# Tuning a nanobody against a copper-binding protein

A methionine, with its flexible, greasy side chain, sits amid the charged residues of a helix in this target, a copper-binding protein from Gammaproteobacteria. A nanobody is modelled against that helix and the neighbouring loops. Every structure here, and every verdict on binding, comes from computation rather than measurement.

Target: MEGHEGHKMSAVGMPAAKGAVPNKTITVHMMDTMKYNFSNLAGIEEGDIVKFVVMNKGKIPHEFGIGSIEEQVAHRKMMKEMPNMKHEDGSTVSVEPGKSKELIWQFIGDETAQFACNVPGHFEAGMHAEVELH

Starting nanobody: QVQLQESGGGLVQSGGSLRLSCAASRNIDILLLMGWYRQAPGNQRELVASILGTGITNYVDSVKGRFTISRDIAENTVYLQMNSLNPEDTAVYYCKGDRITADGEDIYWGKGTQVTVSS

Here is the predicted structure of the unmutated complex.
Amino acid sequence: MEGHEGHKMSAVGMPAAKGAVPNKTITVHMMDTMKYNFSNLAGIEEGDIVKFVVMNKGKIPHEFGIGSIEEQVAHRKMMKEMPNMKHEDGSTVSVEPGKSKELIWQFIGDETAQFACNVPGHFEAGMHAEVELH
Amino acid sequence: QVQLQESGGGLVQSGGSLRLSCAASRNIDILLLMGWYRQAPGNQRELVASILGTGITNYVDSVKGRFTISRDIAENTVYLQMNSLNPEDTAVYYCKGDRITADGEDIYWGKGTQVTVSS
Repeated sequence: MEGHEGHKMSAVGMPAAKGAVPNKTITVHMMDTMKYNFSNLAGIEEGDIVKFVVMNKGKIPHEFGIGSIEEQVAHRKMMKEMPNMKHEDGSTVSVEPGKSKELIWQFIGDETAQFACNVPGHFEAGMHAEVELH
Repeated sequence: QVQLQESGGGLVQSGGSLRLSCAASRNIDILLLMGWYRQAPGNQRELVASILGTGITNYVDSVKGRFTISRDIAENTVYLQMNSLNPEDTAVYYCKGDRITADGEDIYWGKGTQVTVSS
């Protein structure tokens, strides 16, 4: 039954617990120019619970995923092997053009988190950003 | 180095189920991408299912809904639950682990376990 020693699924945190109250809210605009535009990334600290309001301002689908740099490499490898997968979990949202989704994340662990679109080709075209945690 | 050892293969009737295990010699949470591959005689080894260190799973269309990949970090084991087996699933099944670090990538393969599905 129990397979995990109660540790987190990601090196940079975990999905916020159900009912947790975010202490920061950040708007993320996803652009067909393969860019994320954030309202404010400054000041994210260890333990912060951040609500990301992820808006697709483009005409093609995009993803917003949170992980360590190495976790995002692994995710891109998986997606390249099976590029037509649609899936969401606590670390990733897929957002259709003109739509919005929320992703609530608690930052715990490693000091560098990467935000990435893992739709094949989008990361390589520049669709990522990094934040240092304190 | 990580060593991977598959078990759980065997002979099963069409429509049956098997659970494969892939035991690792070290803590598997350093393997950020793991997967099951299979190779039938005369064919190339092909991906069946994969799982990220974060728990995201992916499946090829031919097994979707029938196979489930999972892992147990405490037991250093990755599983493949195979339901509704048919003769086309007959193959040697291999476990793969991918360690991704800032310095590069290390790939580990198990030696395989035979699955035979009779009609």

Numbering is sequential along each chain, not by an antibody scheme. Each step makes replacements in the baseline, the best design so far, and is compared with it. Replacements made together share their outcome.

## Ser50→Gly/Ile51→Phe/Thr54→Tyr

Q: What does reshaping the binder's CDR2 loop with two aromatic rings do?

A: Predicted binding is essentially unchanged, so the baseline stays. Positions 50 and 51 only graze the target's Met78, before and after. Tyr54 keeps threonine's contact with the target's Glu71 and trades Ser10 for Met9, apparently an even exchange.

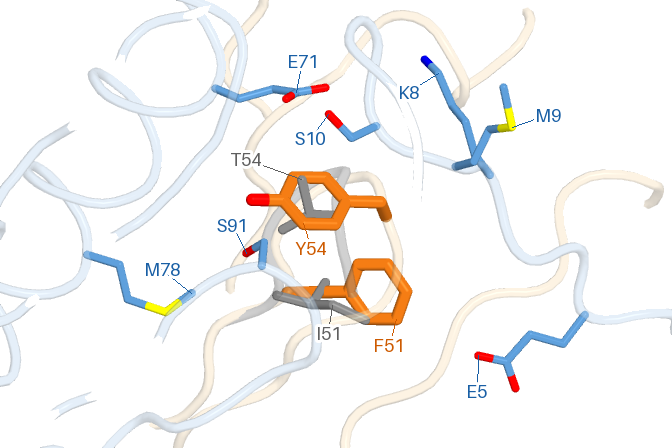
Thr54→Tyr and Ile51→Phe near the target's Met9, Ser10, Glu71 and Met78, with old side chains gray, new ones orange and target residues blue. Here and below, any dashes link polar atoms that lie close in one sampled model; the text goes by what most predictions agree on, which may be fewer bonds.

## Leu33→Trp/Asn58→Trp

Q: How do tryptophans fare in CDR1 and CDR2?

A: Predicted binding is greatly reduced, and no reliable complex emerges. In the baseline, Leu33 lies against the target's Lys77 and Met78, and Asn58 against Met78, Met82 and Met85. These spots may lack room for such large rings.

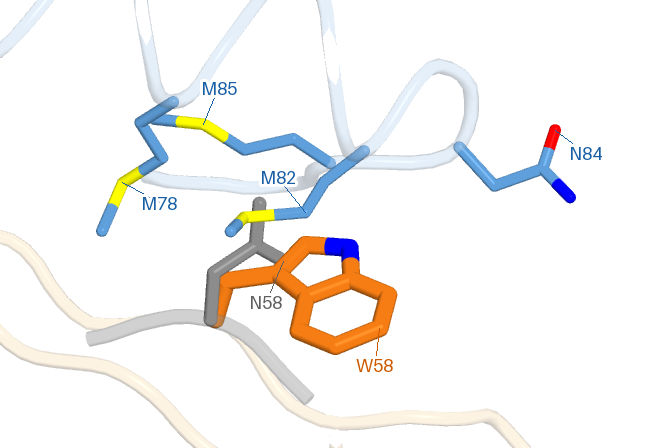
Asn58→Trp beside the target's Met78, Met82 and Met85.

## Leu33→Ile/Glu105→Tyr

Q: What follows from a leucine isomer in CDR1 and a tyrosine in CDR3?

A: Predicted binding is sharply reduced, with no trustworthy pose. Tyrosine cannot form Glu105's salt bridge to the target's Lys77, and isoleucine moves a branch toward the backbone beside that same lysine. Either could be responsible.

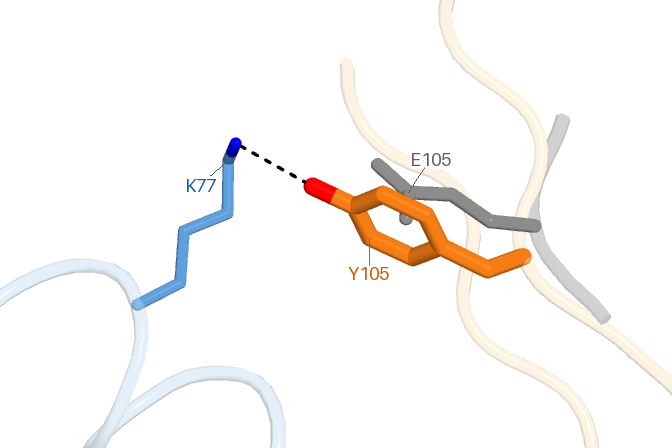
Glu105→Tyr beside the target's Lys77.

## Gly53→Asp/Thr54→Asn

Q: What happens with aspartate and asparagine in CDR2?

A: Predicted binding is reduced. Asp53 gains packing and a backbone hydrogen bond with the target's Lys8, but Asn54 gives up threonine's hold on Ser10 and Glu71. That loss plausibly outweighs the gain.

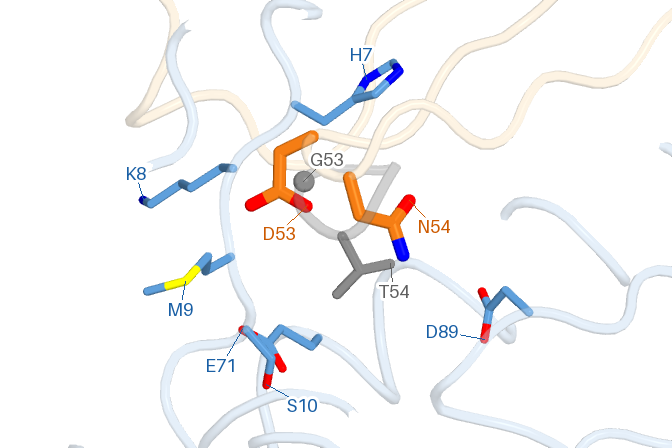
Thr54→Asn and Gly53→Asp near the target's Lys8, Ser10 and Glu71.

## Tyr59→Phe/Ile100→Val

Q: Does removing a hydroxyl in CDR2 and a carbon in CDR3 matter?

A: Predicted binding holds about level, and the baseline stands. Position 59 is peripheral with either ring. Val100 no longer reaches the target's Glu70 but still covers Val73 and Ala74, a nonpolar patch that seems to suit both side chains.

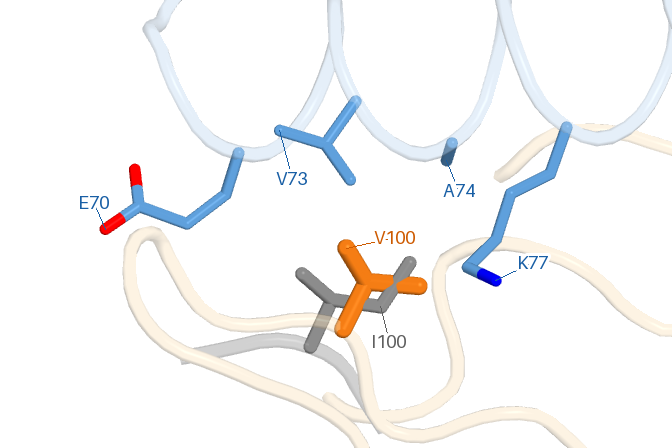
Ile100→Val near the target's Glu70, Val73 and Ala74.

## Leu52→Ile/Asn58→Tyr

Q: How does the helix receive these CDR2 replacements?

A: Predicted binding is heavily reduced, and the nanobody has no dependable placement. The baseline's Leu52 nestles against the target's Ala74, His75 and Met78, where branching may matter. Tyr58 again brings a ring to the methionines, so crowding is also possible.

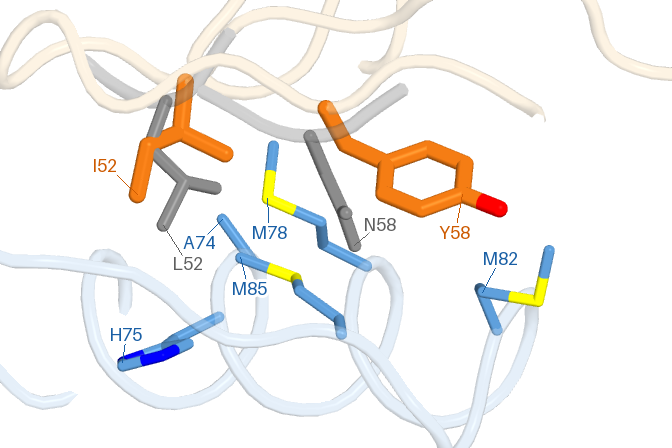
Asn58→Tyr and Leu52→Ile near the target's Ala74, His75, Met78 and Met82.

## Gly55→Pro/Asn58→Ala/Ile107→Thr

Q: What comes of proline and alanine in CDR2, with threonine in CDR3?

A: Predicted binding is improved, and all three enter the baseline. Ala58 touches the same target methionines as asparagine, perhaps favorably because it puts no polar amide against them. Pro55 and Thr107 newly brush the target's Lys8 and Lys77, respectively; proline may also stiffen the loop.

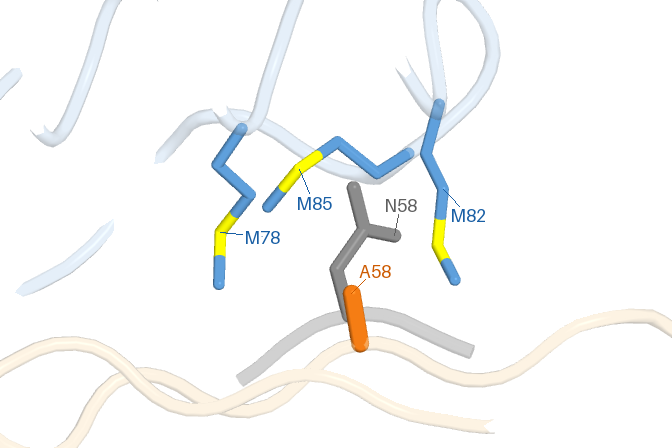
Asn58→Ala beside the target's Met78, Met82 and Met85.

## Ile56→Gly/Thr57→Asp

Q: What if CDR2 loses a side chain and gains a charge?

A: Predicted binding is improved again, so both carry forward. Gly56 gives up isoleucine's packing on the target's Asp89, and Asp57 only skims Met78. Meanwhile the binder's Tyr37, Ser50 and Ile51 gain packing on Glu81, Met78 and His7, respectively, suggesting that the loop settles more snugly.

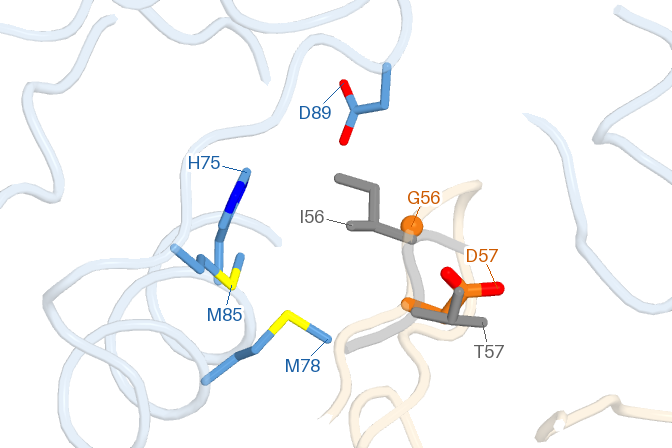
Ile56→Gly and Thr57→Asp near the target's Met78, Met85 and Asp89.

## Ser50→Ile/Gly56→Leu

Q: What do larger hydrophobic side chains do here?

A: Predicted binding is reduced. Ile50 extends serine's Met78 contact to the target's Glu81 and Met82, while Leu56 reaches Met78, Met85 and His87. However, the binder's Tyr37 loses its hydrogen bond to Glu81, and Ile51 leaves His7. The added bulk seems to displace useful contacts.

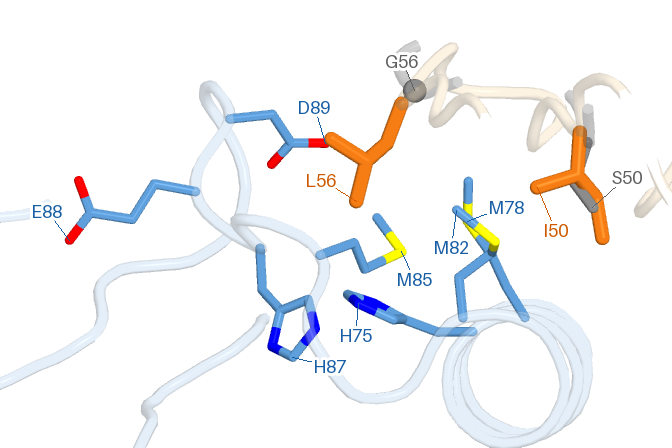
Gly56→Leu and Ser50→Ile near the target's Met78, Met82, Met85 and His87.

## Pro55→Asn/Glu105→Gln

Q: How do amides perform in CDR2 and CDR3?

A: Predicted binding is greatly reduced. Pro55 rests on the target's His7 in the baseline; Asn55 does not, and the binder's Ile51 and Leu52 lose their His7 contacts too. Gln105 turns the Lys77 salt bridge into a hydrogen bond. Both ends of the interface probably loosen.

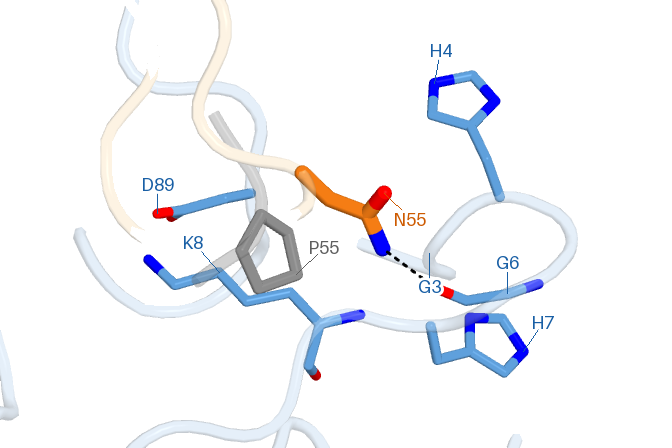
Pro55→Asn near the target's His4 and His7.

## Gly53→Ser/Thr54→Gly

Q: What results from moving the glycine one place along CDR2?

A: The result is reduced predicted binding. Both positions lose backbone hydrogen bonds to the target's His7, position 53 loses another to Lys8, and Gly54 lacks threonine's packing on Ser10 and Glu71. The two loops appear to disengage.

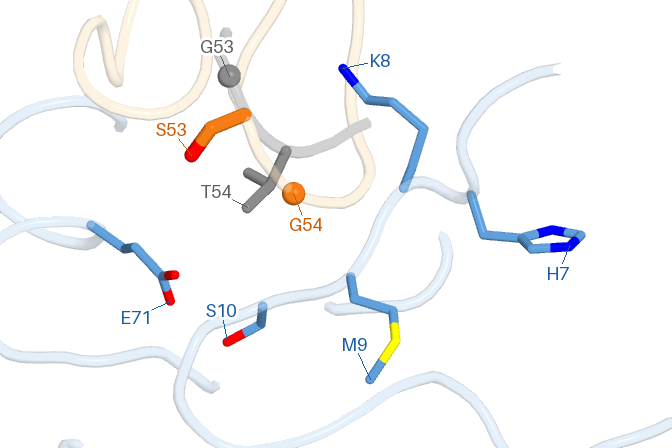
Thr54→Gly and Gly53→Ser near the target's His7, Lys8, Ser10 and Glu71.

## Leu32→Tyr/Leu33→Ile/Leu52→Ile

Q: What happens when three helix-facing leucines change together?

A: Predicted binding is severely reduced, leaving no credible pose. In the baseline they cover the target's Glu70, Ala74, His75, Lys77 and Met78. Each isoleucine has appeared in an earlier large drop, hinting that leucine's shape matters, though neither is tested alone.

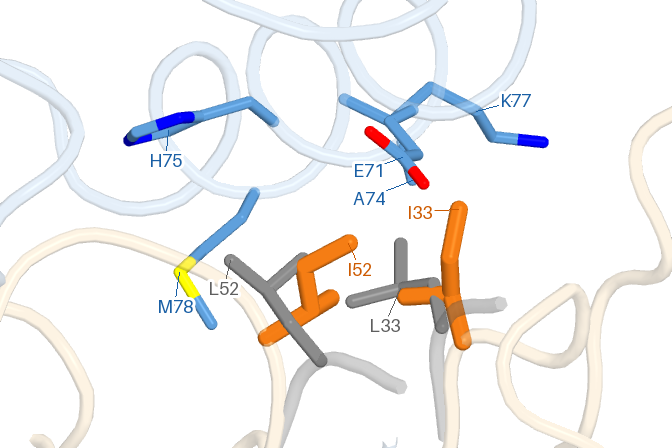
Leu52→Ile and Leu33→Ile, overlaid on the baseline pose, near the target's Ala74, His75, Lys77 and Met78.

## Leu33→Tyr/Gly53→His/Ile100→His

Q: How does a polar ring in each CDR fare?

A: Predicted binding is reduced. Tyr33 adds a hydrogen bond to the target's Glu81, and His53 adds packing on Lys8. But His100 loses Ala74, the binder's Ala102 loses its backbone bond to Glu70, and Ser50 leaves Met78. Poorer fit along the helix may be the cost.

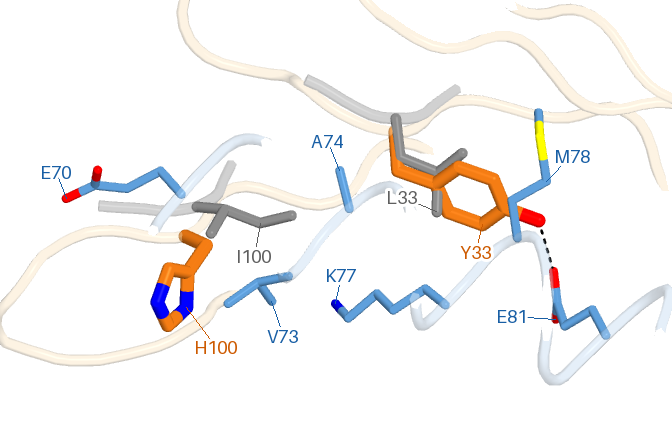
Leu33→Tyr and Ile100→His near the target's Val73, Ala74, Met78 and Glu81.

## Ser50→Trp/Thr54→Ala

Q: What if one CDR2 residue grows while another shrinks?

A: Predicted binding is much reduced, and the pose shifts. Trp50 adds the target's Met85 to its Met78 contact, while Ala54 keeps Ser10 but loses His7 and Glu71. The binder's Leu33 and Leu47 come off Lys77 and Glu81, respectively, as though the ring pries the surfaces apart.

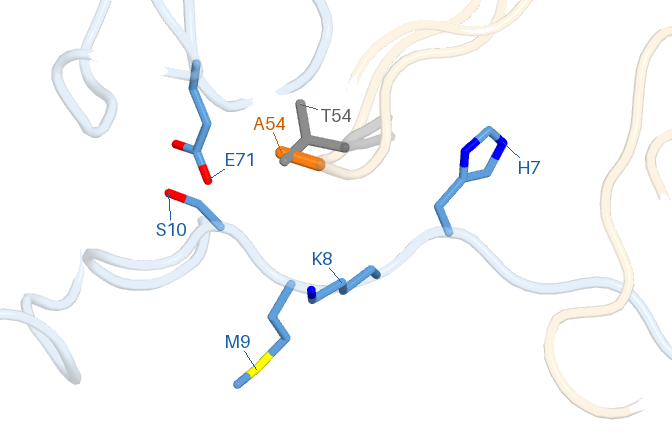
Thr54→Ala near the target's His7, Ser10 and Glu71.

## Leu32→Gln/Gly53→Asp/Pro55→Thr

Q: What does greater polarity in CDR1 and CDR2 bring?

A: It brings greatly reduced predicted binding. Gln32 loses leucine's packing on the target's Glu70. Thr55 touches Asp89 and gains a backbone bond to His7, but positions 53 and 54 lose theirs. Asp53 may also be unwelcome near the acidic Glu71.

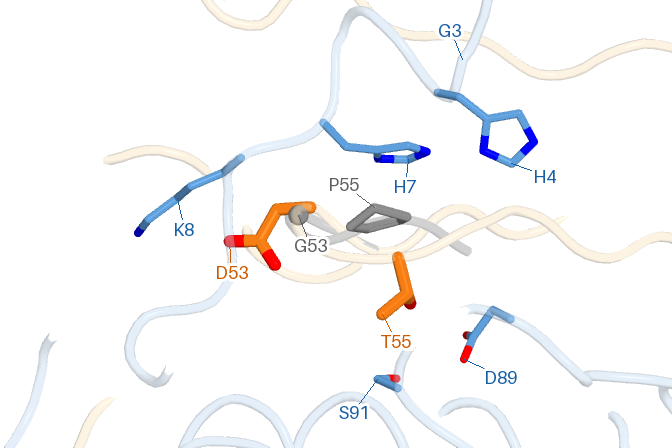
Pro55→Thr and Gly53→Asp near the target's His7, Lys8 and Asp89.

## Ser50→Gln/Gly53→Arg

Q: How do long polar side chains behave in CDR2?

A: Predicted binding is improved, and both join the baseline. Gln50 stays on the target's Met78 and adds a hydrogen bond to Glu81. Arg53 preserves glycine's backbone bonds to His7 and Lys8, lies along Lys8 and forms a salt bridge with Glu71. The binder's Asp29 also pairs with Lys8. The gain likely comes from adding polar partners while keeping the main contacts.

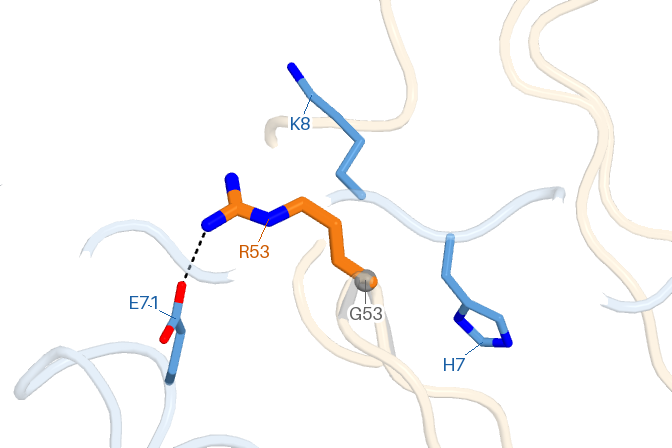
Gly53→Arg beside the target's His7, Lys8 and Glu71.

## Leu52→Trp/Asp57→Phe

Q: What do aromatics do at these CDR2 positions?

A: Predicted binding is sharply reduced. Trp52 keeps the target's Met78 and hydrogen-bonds to Asp89, but abandons Ala74, His75 and His7. Phe57 makes no lasting contact, and the binder's Arg53 loses its backbone bonds. Tryptophan probably cannot fit leucine's niche.

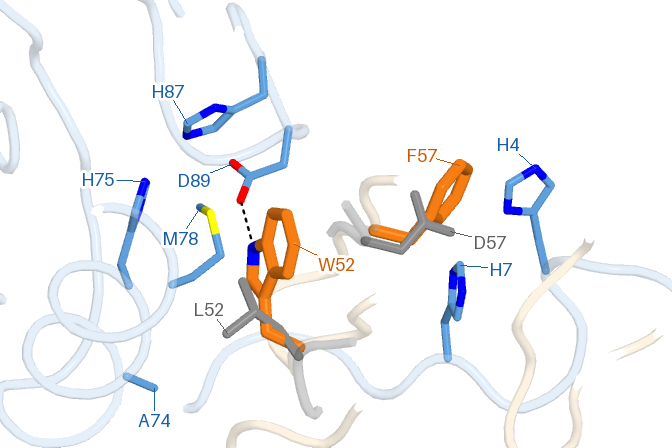
Leu52→Trp and Asp57→Phe near the target's Ala74, His75, Met78 and Asp89.

## Arg53→Ser/Thr54→Ile

Q: How do serine and isoleucine compare at these neighbouring positions?

A: Predicted binding is reduced. Ile54 reproduces threonine's contacts and Ser53 keeps the backbone bonds, but the salt bridge to the target's Glu71 disappears, as does the binder's Leu32 contact there. This suggests that arginine's charge contributes.

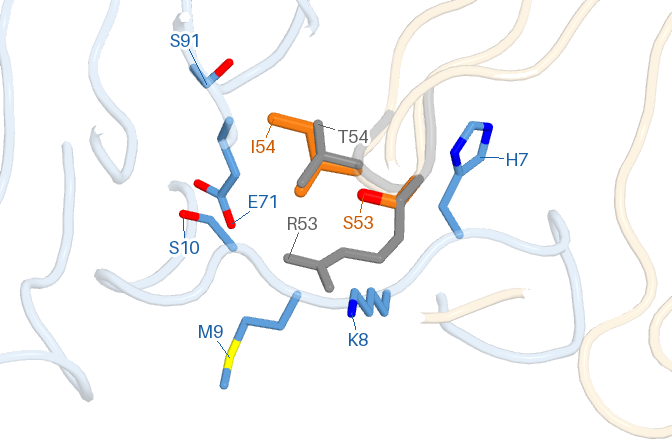
Thr54→Ile and Arg53→Ser near the target's His7, Lys8, Ser10 and Glu71.

## What this target wants

The best design carries Ser50→Gln/Gly53→Arg/Gly55→Pro/Ile56→Gly/Thr57→Asp/Asn58→Ala/Ile107→Thr. Its modelled interface is confident, and predicted binding is greatly improved over the start.

Final nanobody: QVQLQESGGGLVQSGGSLRLSCAASRNIDILLLMGWYRQAPGNQRELVAQILRTPGDAYVDSVKGRFTISRDIAENTVYLQMNSLNPEDTAVYYCKGDRITADGEDTYWGKGTQVTVSS

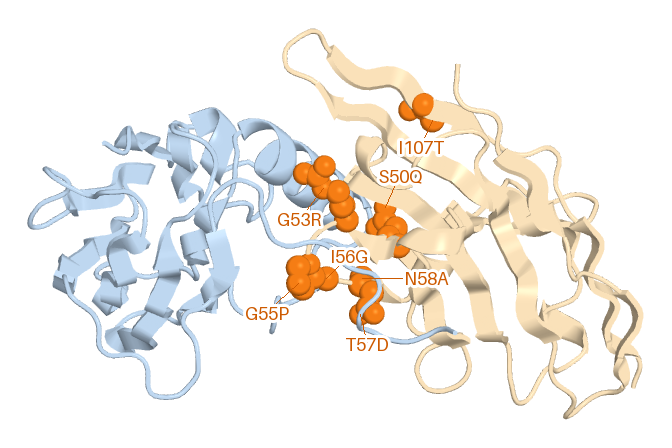
The final complex, with the target pale blue, the binder pale orange and side chains that differ from the start as orange spheres.

The predictions favor moderate-sized hydrophobic side chains along the target's helix: binder leucines at 32, 33 and 52, and isoleucine or valine at 100. Near the target's methionines, they favor small residues, Gly56 and Ala58.

Around this core they favor complementary polar groups. The binder's Asp98 and Glu105 meet Lys77, Arg53 meets Glu71, Asp29 meets Lys8, and Tyr37, Gln50 and Lys96 meet Glu81. Backbone bonds from binder positions 52 to 54 hold the target's His7 and Lys8, with Thr54 and Pro55 packing alongside.

The predictions disfavor designs with large rings at 33, 50, 52 or 58, isoleucine at 33 or 52, aspartate at 53, a shrunken 54, or no acid at 105, although each appears only with other replacements. Extra contacts tend not to pay when they displace those already holding the helix and loop.